# Fitting two helices to a cupin surface

A protein surface that mixes aromatic rings, aliphatic side chains and polar groups poses a double problem. A binder must cover the greasy parts while supplying partners for any polar groups it shuts away from water. Here that surface belonged to a cupin type-1 domain-containing protein from Bacteroidota, and a 73-residue minibinder faced its loops and strands with two helices.

Target sequence: MEIQTYYFDDDGIIPNNLLPVILYQKVIDLKDASDWLERTFKNNNWLNNWRDIVLPYDHFHSNTHEVLGLGRGSVSLKIGGTHGKIFDLTNGDVIIIPAGVGHHALSAQNNYQFVGGYPNGDAWDLKTGLEKDERPQILKILKNVAVPETDPLFGRNGFLLEKWH

Starting binder sequence: MTEAQHRLKRAMDLLDYAIYLAERIRELMLAGGLKYAEEIKAMIAELQNVLGAFERSFKDFIKAFEREVREAQ

A model of the two together, with the target as the first chain:
């Protein structure tokens, strides 16, 4: 398992976050890790889980953080908006995306499956940043998103807690 | 929001994108058709995949809604 952090600046459209994106590579060696990922996220209070593709355009959630674990297959995920970074993910990879950070699956093909989750199972909004009159409220909401009490993989003493404070 | 409301919201986000793709395909067909063949082919494939995701997410909404109705009894 390898763990890396990445920072993305506000680009005027996608706010991104001062908190880093955290990538956990090869958390588990299973061709289909979806059941394991969902149980693990639930056990660590990253709830409201789902399984499917990620939207294939730049979007973000202004009001909550998100974890994505790739249960099966492979996909390229662009993080941070137009000038962001492309991550080539395979089954068993996990990425934690702070509120406000843009993400964009570069394929809508149905041969991969993410498992998603949110701290406390929080409701999530859907923003693109293209509605300029929404930006002041987006930035206000972002300031108020709490840091989670648990890492989605490691719980109370996880790597997220070191990096998100 | 309830679980059913979250599942419906996800399904609707997928459907909204599907509608955007369909409208984009229509615009390119009218603007020149075969001139844009490769782009249209890619959008058709993406639209088909997004519609599949919508269907799956909408089924998840139905299941959550039915459970919530039962639990309210």
């Amino acid at each position: 398992m390898e763990i890396q952090t990445y920072y993305f600046d506000d680009d005027g459209i996608i706010p991104n976050n001062l908190l880093p994106v955290i990538l956990y590579q090869k958390v588990i060696d299973l061709k289909d890790a979806s059941d394991w990922l969902e149980r693990t996220f639930k056990n660590n209070n990253w709830l409201n889980n789902w399984r499917d593709i990620v939207l294939p355009y730049d979007h973000f959630h202004s009001n909550t953080h998100e974890v994505l674990g790739l249960g099966r297959g492979s996909v390229s995920l662009k993080i941070g908006g137009t000038h962001g970074k492309i991550f080539d993910l395979t089954n068993g990879d996990v990425i934690i995306i702070p509120a406000g950070v843009g993400h964009h699956a570069l394929s809508a093909q149905n041969n991969y499956q993410f498992v998603g989750g949110y701290p406390n199972g929080d409701a999530w909004d859907l923003k693109t940043g293209l509605e300029k009159d929404e930006r002041p409220q987006i930035l206000k909401i972002l300031k108020n998103v709490a840091v989670p009490e648990t890492d989605p993989l490691f719980g109370r003493n996880g790597f997220l807690l070191e990096k998100w404070h | 929001m309830t679980e059913a409301q979250h599942r419906l919201k996800r399904a609707m986000d997928l459907l909204d994108y599907a509608i955007y793709l369909a409208e984009r395909i229509r615009e390119l067909m009218l603007a020149g058709g075969l001139k844009y063949a490769e782009e249209i082919k890619a959008m058709i494939a993406e639209l088909q995949n997004v519609l599949g995701a919508f269907e799956r997410s909408f089924k998840d909404f139905i299941k959550a809604f039915e459970r919530e109705v039962r639990e309210a009894q």

All structures of the complex were computed, and the binding outcomes were predicted from them rather than measured. Each variant was made from the running best and compared with it, beginning with the starting binder. Changes always refer to the binder, and target residues are labelled as such.

## Helix 1 and the target's tryptophans

For H6F with K9R, the predicted binding verdict was unfavorable. Binder H6 had hydrogen-bonded to target N48 and rested against target N48 and A123. Phenylalanine touched target N48, W50, Y118 and W124 but could not make that bond. At binder position 9, arginine traded lysine's packing against target W124 and D125 for a hydrogen bond to the W124 backbone, while binder N49 lost touch with target Q109. The new aromatic contacts apparently did not repay these losses, though neither change could be blamed alone.

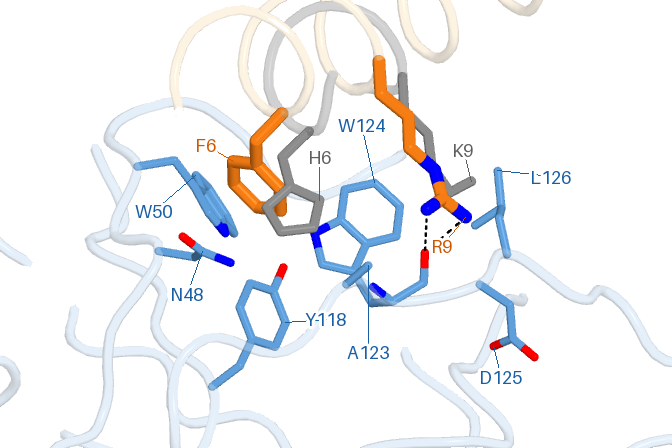
H6F and K9R are shown with old side chains in gray, new ones in orange and target residues in blue, including N48, W50 and W124. In every panel, a dashed line is a polar contact in that particular model; some don't hold up in repeat predictions, and the text doesn't count them.

Once M1V and R10L were introduced, binding was expected to fall far below that of the running best. Binder M1 had touched target A123, while binder R10 had lain against target W50 and hydrogen-bonded to the backbone of target I53. The variant could not be placed reliably, so its contacts were unknown. Leucine lacks arginine's reach and positive charge, both of which may suit a neighboring tryptophan ring.

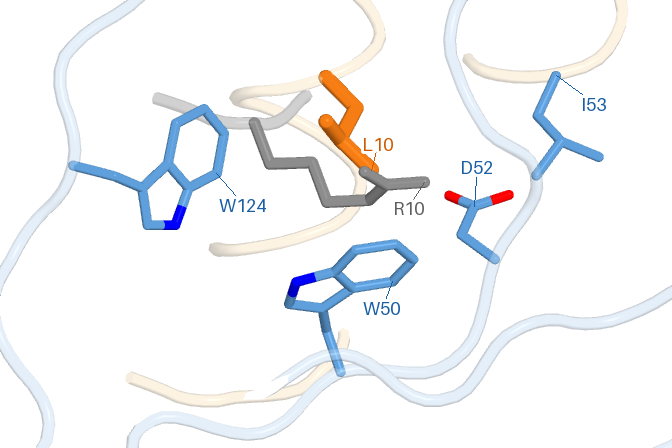
R10L is shown beside target W50, D52, I53 and W124.

The binder bearing L14R and N49D was predicted to underperform the running best by a wide margin. Binder L14 had met target L55, and binder N49, on helix 2, had met target A108 and Q109. No dependable binding arrangement emerged. Both changes put a charge at a packing position, where stripping away its water could have been costly.

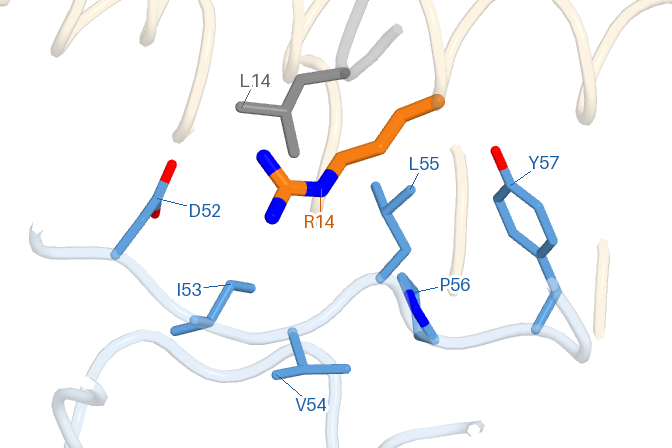
L14R is shown along the target stretch from D52 to Y57.

## Helix 2 and its neighbors on helix 1

According to the prediction, E46I with R56H made the binder about as good at holding the target as before. Binder E46 had leaned on target P56, whereas isoleucine found no steady partner. Histidine kept binder R56's hydrogen bond to target N110 and packed against that residue, but lost the salt bridge to target D52.

The binder also shifted. Its R7 now paired with target D52 and bonded to the backbone of target R51, its H6 left target N48 for W50, and its M1 left target A123. The replacement salt bridge may have offset the lost one. Neither change was carried forward.

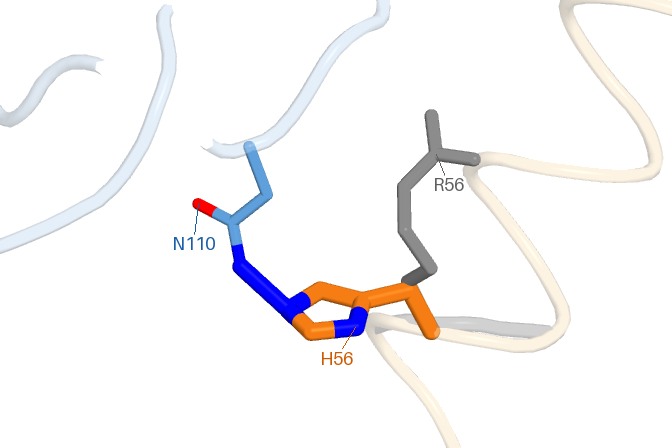
R56H is shown near target N110, with the old binder laid onto the new pose.

R10L with R56M left the predicted hold on the target far looser than that of the running best. The two arginines had engaged target W50 and I53 from helix 1, and target D52 and N110 from helix 2. Their nonpolar replacements could supply neither side-chain hydrogen bonds of that kind nor a salt bridge, and no convincing complex was found. A second poor result involving R10L cast suspicion on it without isolating it.

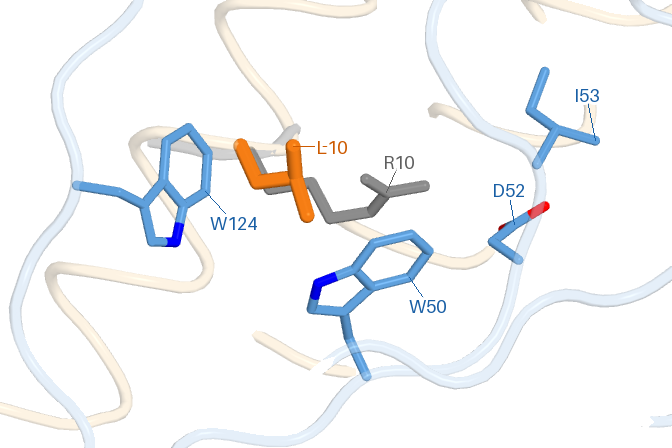
R10L is shown near target W50, D52, I53 and W124, with the variant laid onto the earlier pose.

For D13N with N49V, the computed verdict was strongly unfavorable. Binder D13 had sat against target L126, and binder N49 against target A108 and Q109, but the variant's placement was uncertain. One change removed a charge with little change of shape, and the other introduced a beta-branched residue, which helices tend to disfavor. The earlier contacts did not explain so large a loss.

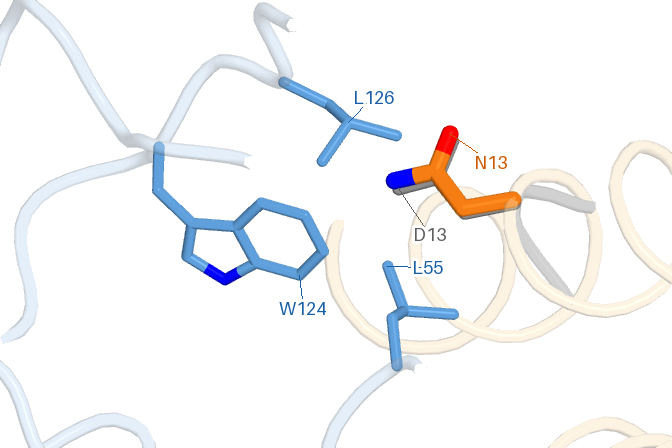
D13N is shown near target L55, W124 and L126, with the variant laid onto the earlier pose.

With M1I and E46F in place, binding was expected to decrease sharply. The original residues had touched target A123 and P56, respectively, and no trustworthy model showed what replaced those contacts. Aromatic rings often stack well on proline, but a ring at binder position 46 may have been too bulky. A contribution from M1I could not be excluded.

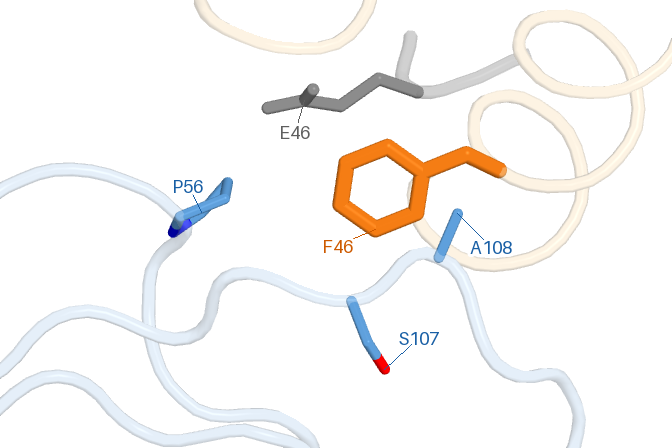
E46F is shown beside target P56, S107 and A108.

The binder bearing N49W alone underperformed the running best in the prediction. Asparagine had fitted against target A108 and Q109, whereas the tryptophan variant had no well-defined position on the target. This loop may not have accommodated a large, rigid ring in place of a small amide. The starting binder remained the running best.

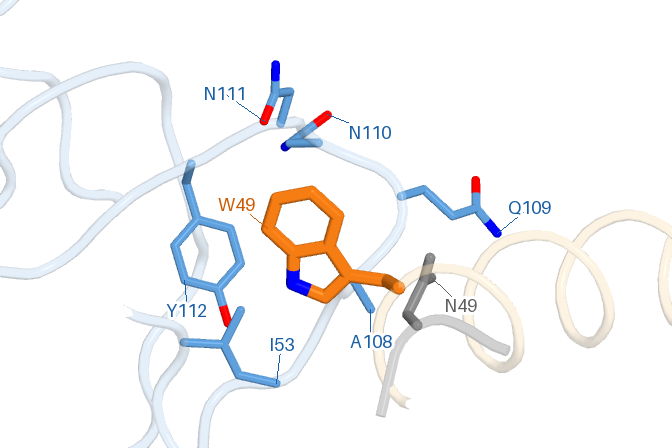
N49W is shown with target I53 and the stretch from A108 to Y112.

## The start of helix 1, beside target N48

According to the prediction, H6N made the binder far better at holding the target. Asparagine kept histidine's hydrogen bond and packing with target N48 and gave up the contact with target A123. The smaller amide may have served the same partner with less crowding, although the contacts alone did not account for the size of the gain. This variant became the running best.

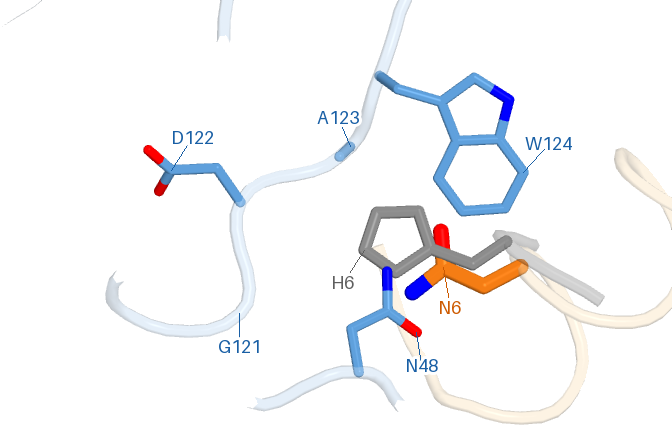
H6N is shown among target N48, A123 and W124.

N6A with R7G left the modelled hold tighter still. Alanine exchanged the contacts with target N48 for packing against target W124. Glycine made no lasting contact where binder R7 had bonded to the backbone of target N49, and binder R10 lost its bond to the backbone of target I53. Exposed hydrogen bonds compete with water, so these may have been worth little, but the cause of the gain remained unclear. Both changes were carried forward.

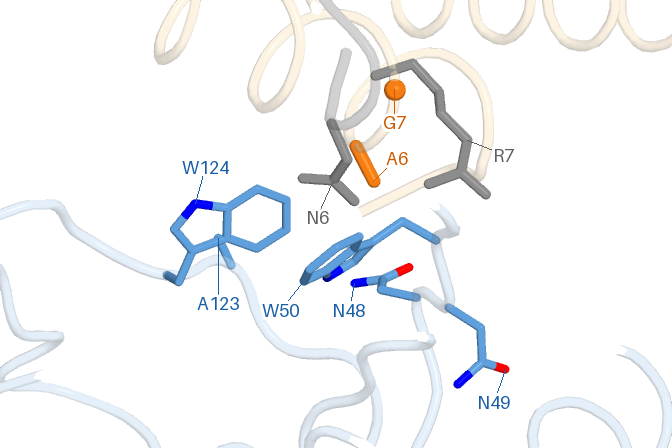
N6A and R7G are shown near target N48, N49, W50 and W124.

## The face shared by both helices

For N49M with A53Y, the predicted verdict was heavily unfavorable. Binder N49 had touched target A108 and Q109, and binder A53 had rested on target I53. The variant gave no reliable complex. An alanine in contact often marks a close approach between two proteins, so tyrosine may have held them apart, though the loss of asparagine could also have mattered.

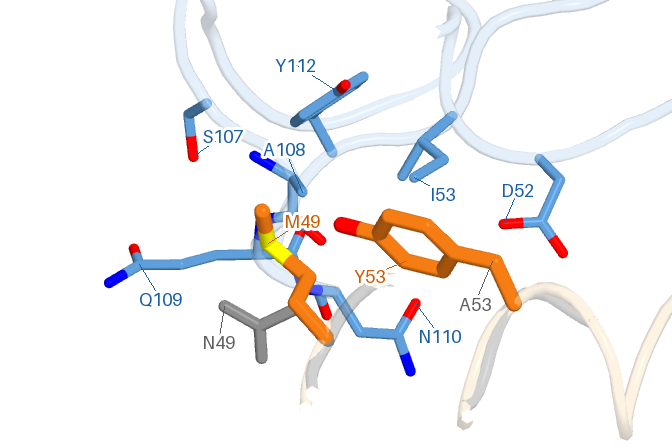
A53Y and N49M are shown near target I53, A108 and Q109, with the variant laid onto the earlier pose.

Once A6Q and D13A were made, binding was expected to drop steeply. In the running best, binder A6 touched target W124, while binder D13 hydrogen-bonded to that tryptophan and packed against target L126. The new contacts could not be established. Alanine cannot make aspartate's side-chain bond, and glutamine needs more room than alanine, so either change could have disturbed the fit around target W124.

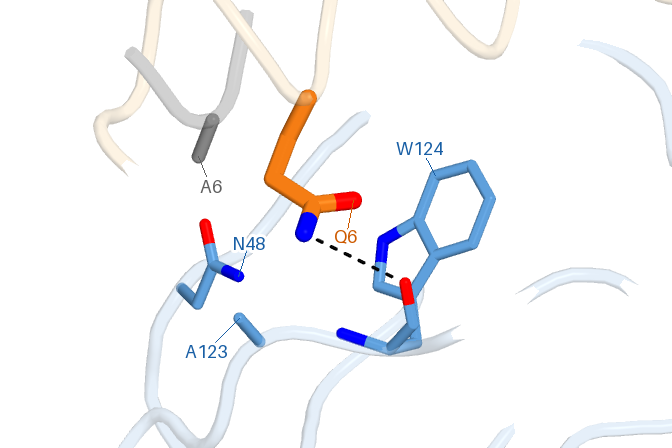
A6Q is shown beside target N48, A123 and W124.

The binder bearing L14F and R56I was predicted to fall far short of the running best. Binder L14 had covered target I53 and L55, while binder R56 had paired with target D52 and both bonded to and touched target N110. No credible placement emerged. Isoleucine could not replace those polar interactions, a plausible cost that left the effect of phenylalanine itself unresolved.

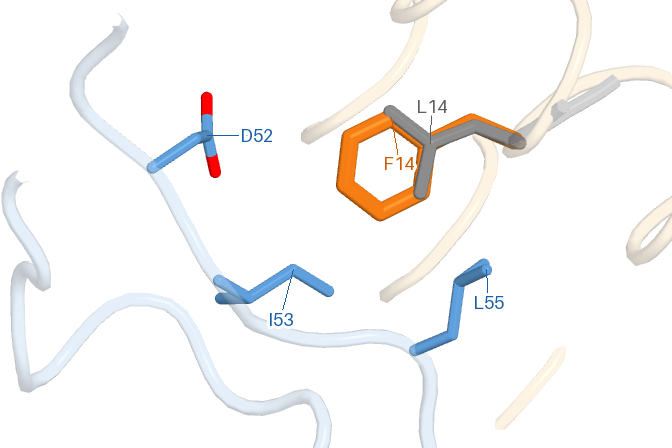
L14F is shown near target D52, I53 and L55, with the variant laid onto the earlier pose.

According to the prediction, S57G made the binder far worse at holding the target. Binder S57 had only grazed target D52, yet the glycine variant could not be positioned with any certainty. So slight a contact hardly explained the result. Glycine's flexibility may instead have unsettled helix 2 next to binder R56.

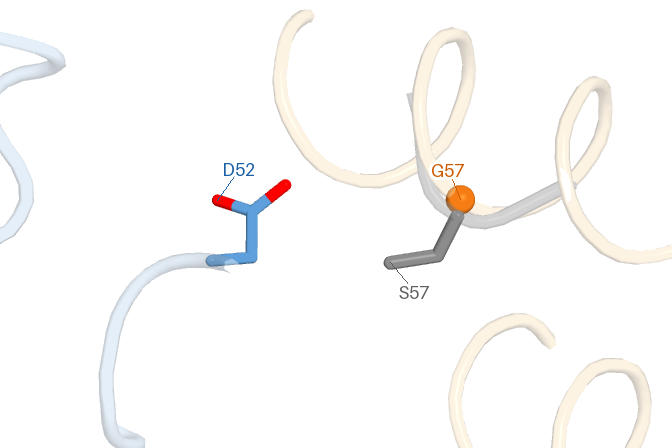
S57G is shown near target D52, with the variant laid onto the earlier pose.

M1S with E46T left the predicted hold looser. Serine made no steady contact where binder M1 had touched target A123 and W124, while threonine preserved the contact with target P56. Elsewhere, binder N49 moved from target Q109 to N110, and binder V50 reached target P56. Binder A6 and R56 lost their packing against target W124 and N110, respectively. Reduced coverage of the tryptophan may have outweighed the gains.

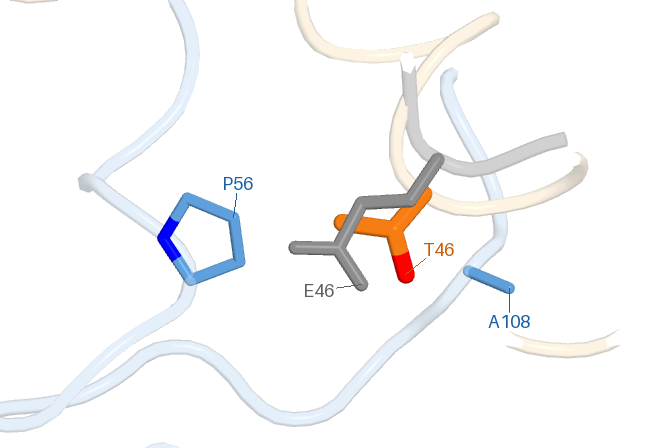
E46T is shown beside target P56 and A108.

For D13Y with E46Y, the computed verdict was very unfavorable. Binder D13 had engaged target W124 and L126, and binder E46 had touched target P56. With two large rings replacing two acids, the binding geometry was unresolved. Every substitution of binder D13 had accompanied a large loss, suggesting a role for its short carboxylate, but each came with a second change.

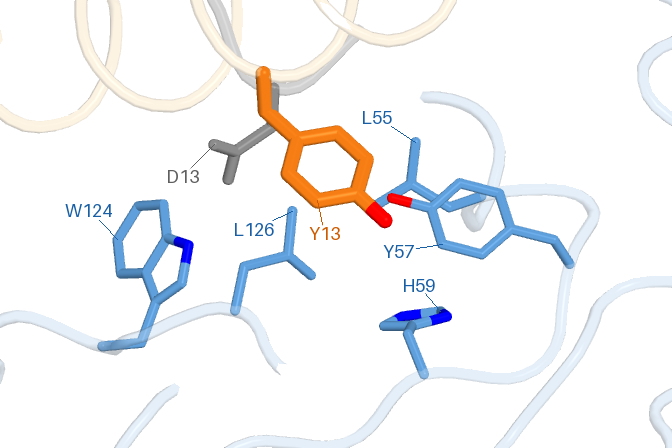
D13Y is shown near target L55, Y57, W124 and L126, with the variant laid onto the earlier pose.

With A6N and L14Y introduced, binding was expected to increase relative to the running best. Asparagine kept alanine's contact with target W124 and restored the hydrogen bond and packing with target N48. Tyrosine covered target I53 and L55, as leucine had, and added a hydrogen bond to the I53 backbone. Binder V50 also gained contact with target P56, while binder M1 left target A123. Each change added a polar interaction while preserving packing, so either or both may have helped. Both were kept.

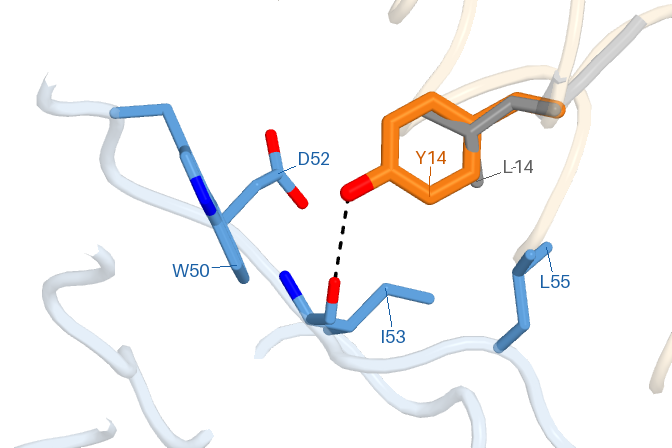
L14Y is shown among target W50, D52, I53 and L55.

## The interface as a whole

That variant was the overall best and was predicted to bind far better than the starting binder, from which it differed by H6N, R7G and L14Y. Its interface was modelled with confidence.

Final binder sequence: MTEAQNGLKRAMDYLDYAIYLAERIRELMLAGGLKYAEEIKAMIAELQNVLGAFERSFKDFIKAFEREVREAQ

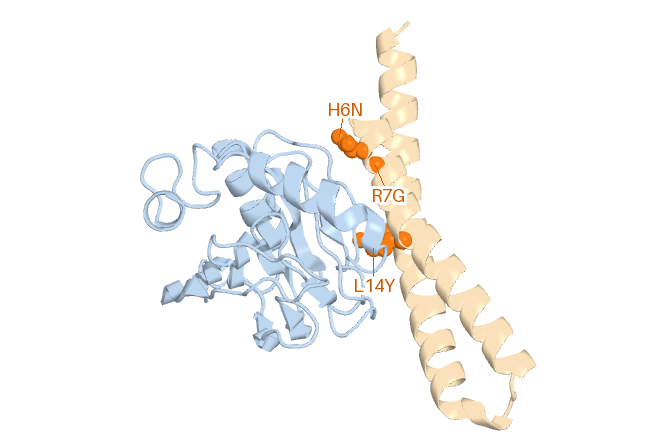
The final complex is shown with the target in pale blue, the binder in pale orange and side chains that differ from the start as orange spheres.

The predictions favored close packing combined with well-placed polar groups. On binder helix 1, that meant a small residue at position 6, where asparagine facing target N48 had the clearest support. Binder K9, R10 and D13 surrounded target W124, with R10 also reaching target W50 and D13 reaching target L126, which argued for keeping the two long basic side chains and the short acid. Tyrosine at binder position 14 offered a ring for target I53 and L55 together with a backbone hydrogen bond, although it was never tested alone. Binder position 7 did not need its arginine.

On helix 2, the predictions favored keeping binder N49 against target A108 and Q109, a small A53 against target I53, and serine rather than glycine at position 57. Binder position 56 appeared to need a polar side chain: arginine reached target D52 and N110, and histidine was tolerated in a shifted pose. Binder E46 and V50 joined Y17 from helix 1 around target P56, though the latter two were never varied.

The predictions argued most directly against tryptophan at binder position 49 and glycine at 57. With the caution that paired changes require, they also argued against removing the charges at 10 and 13, introducing charges at 14 and 49, making 56 nonpolar, and placing bulky rings at 6, 46 or 53.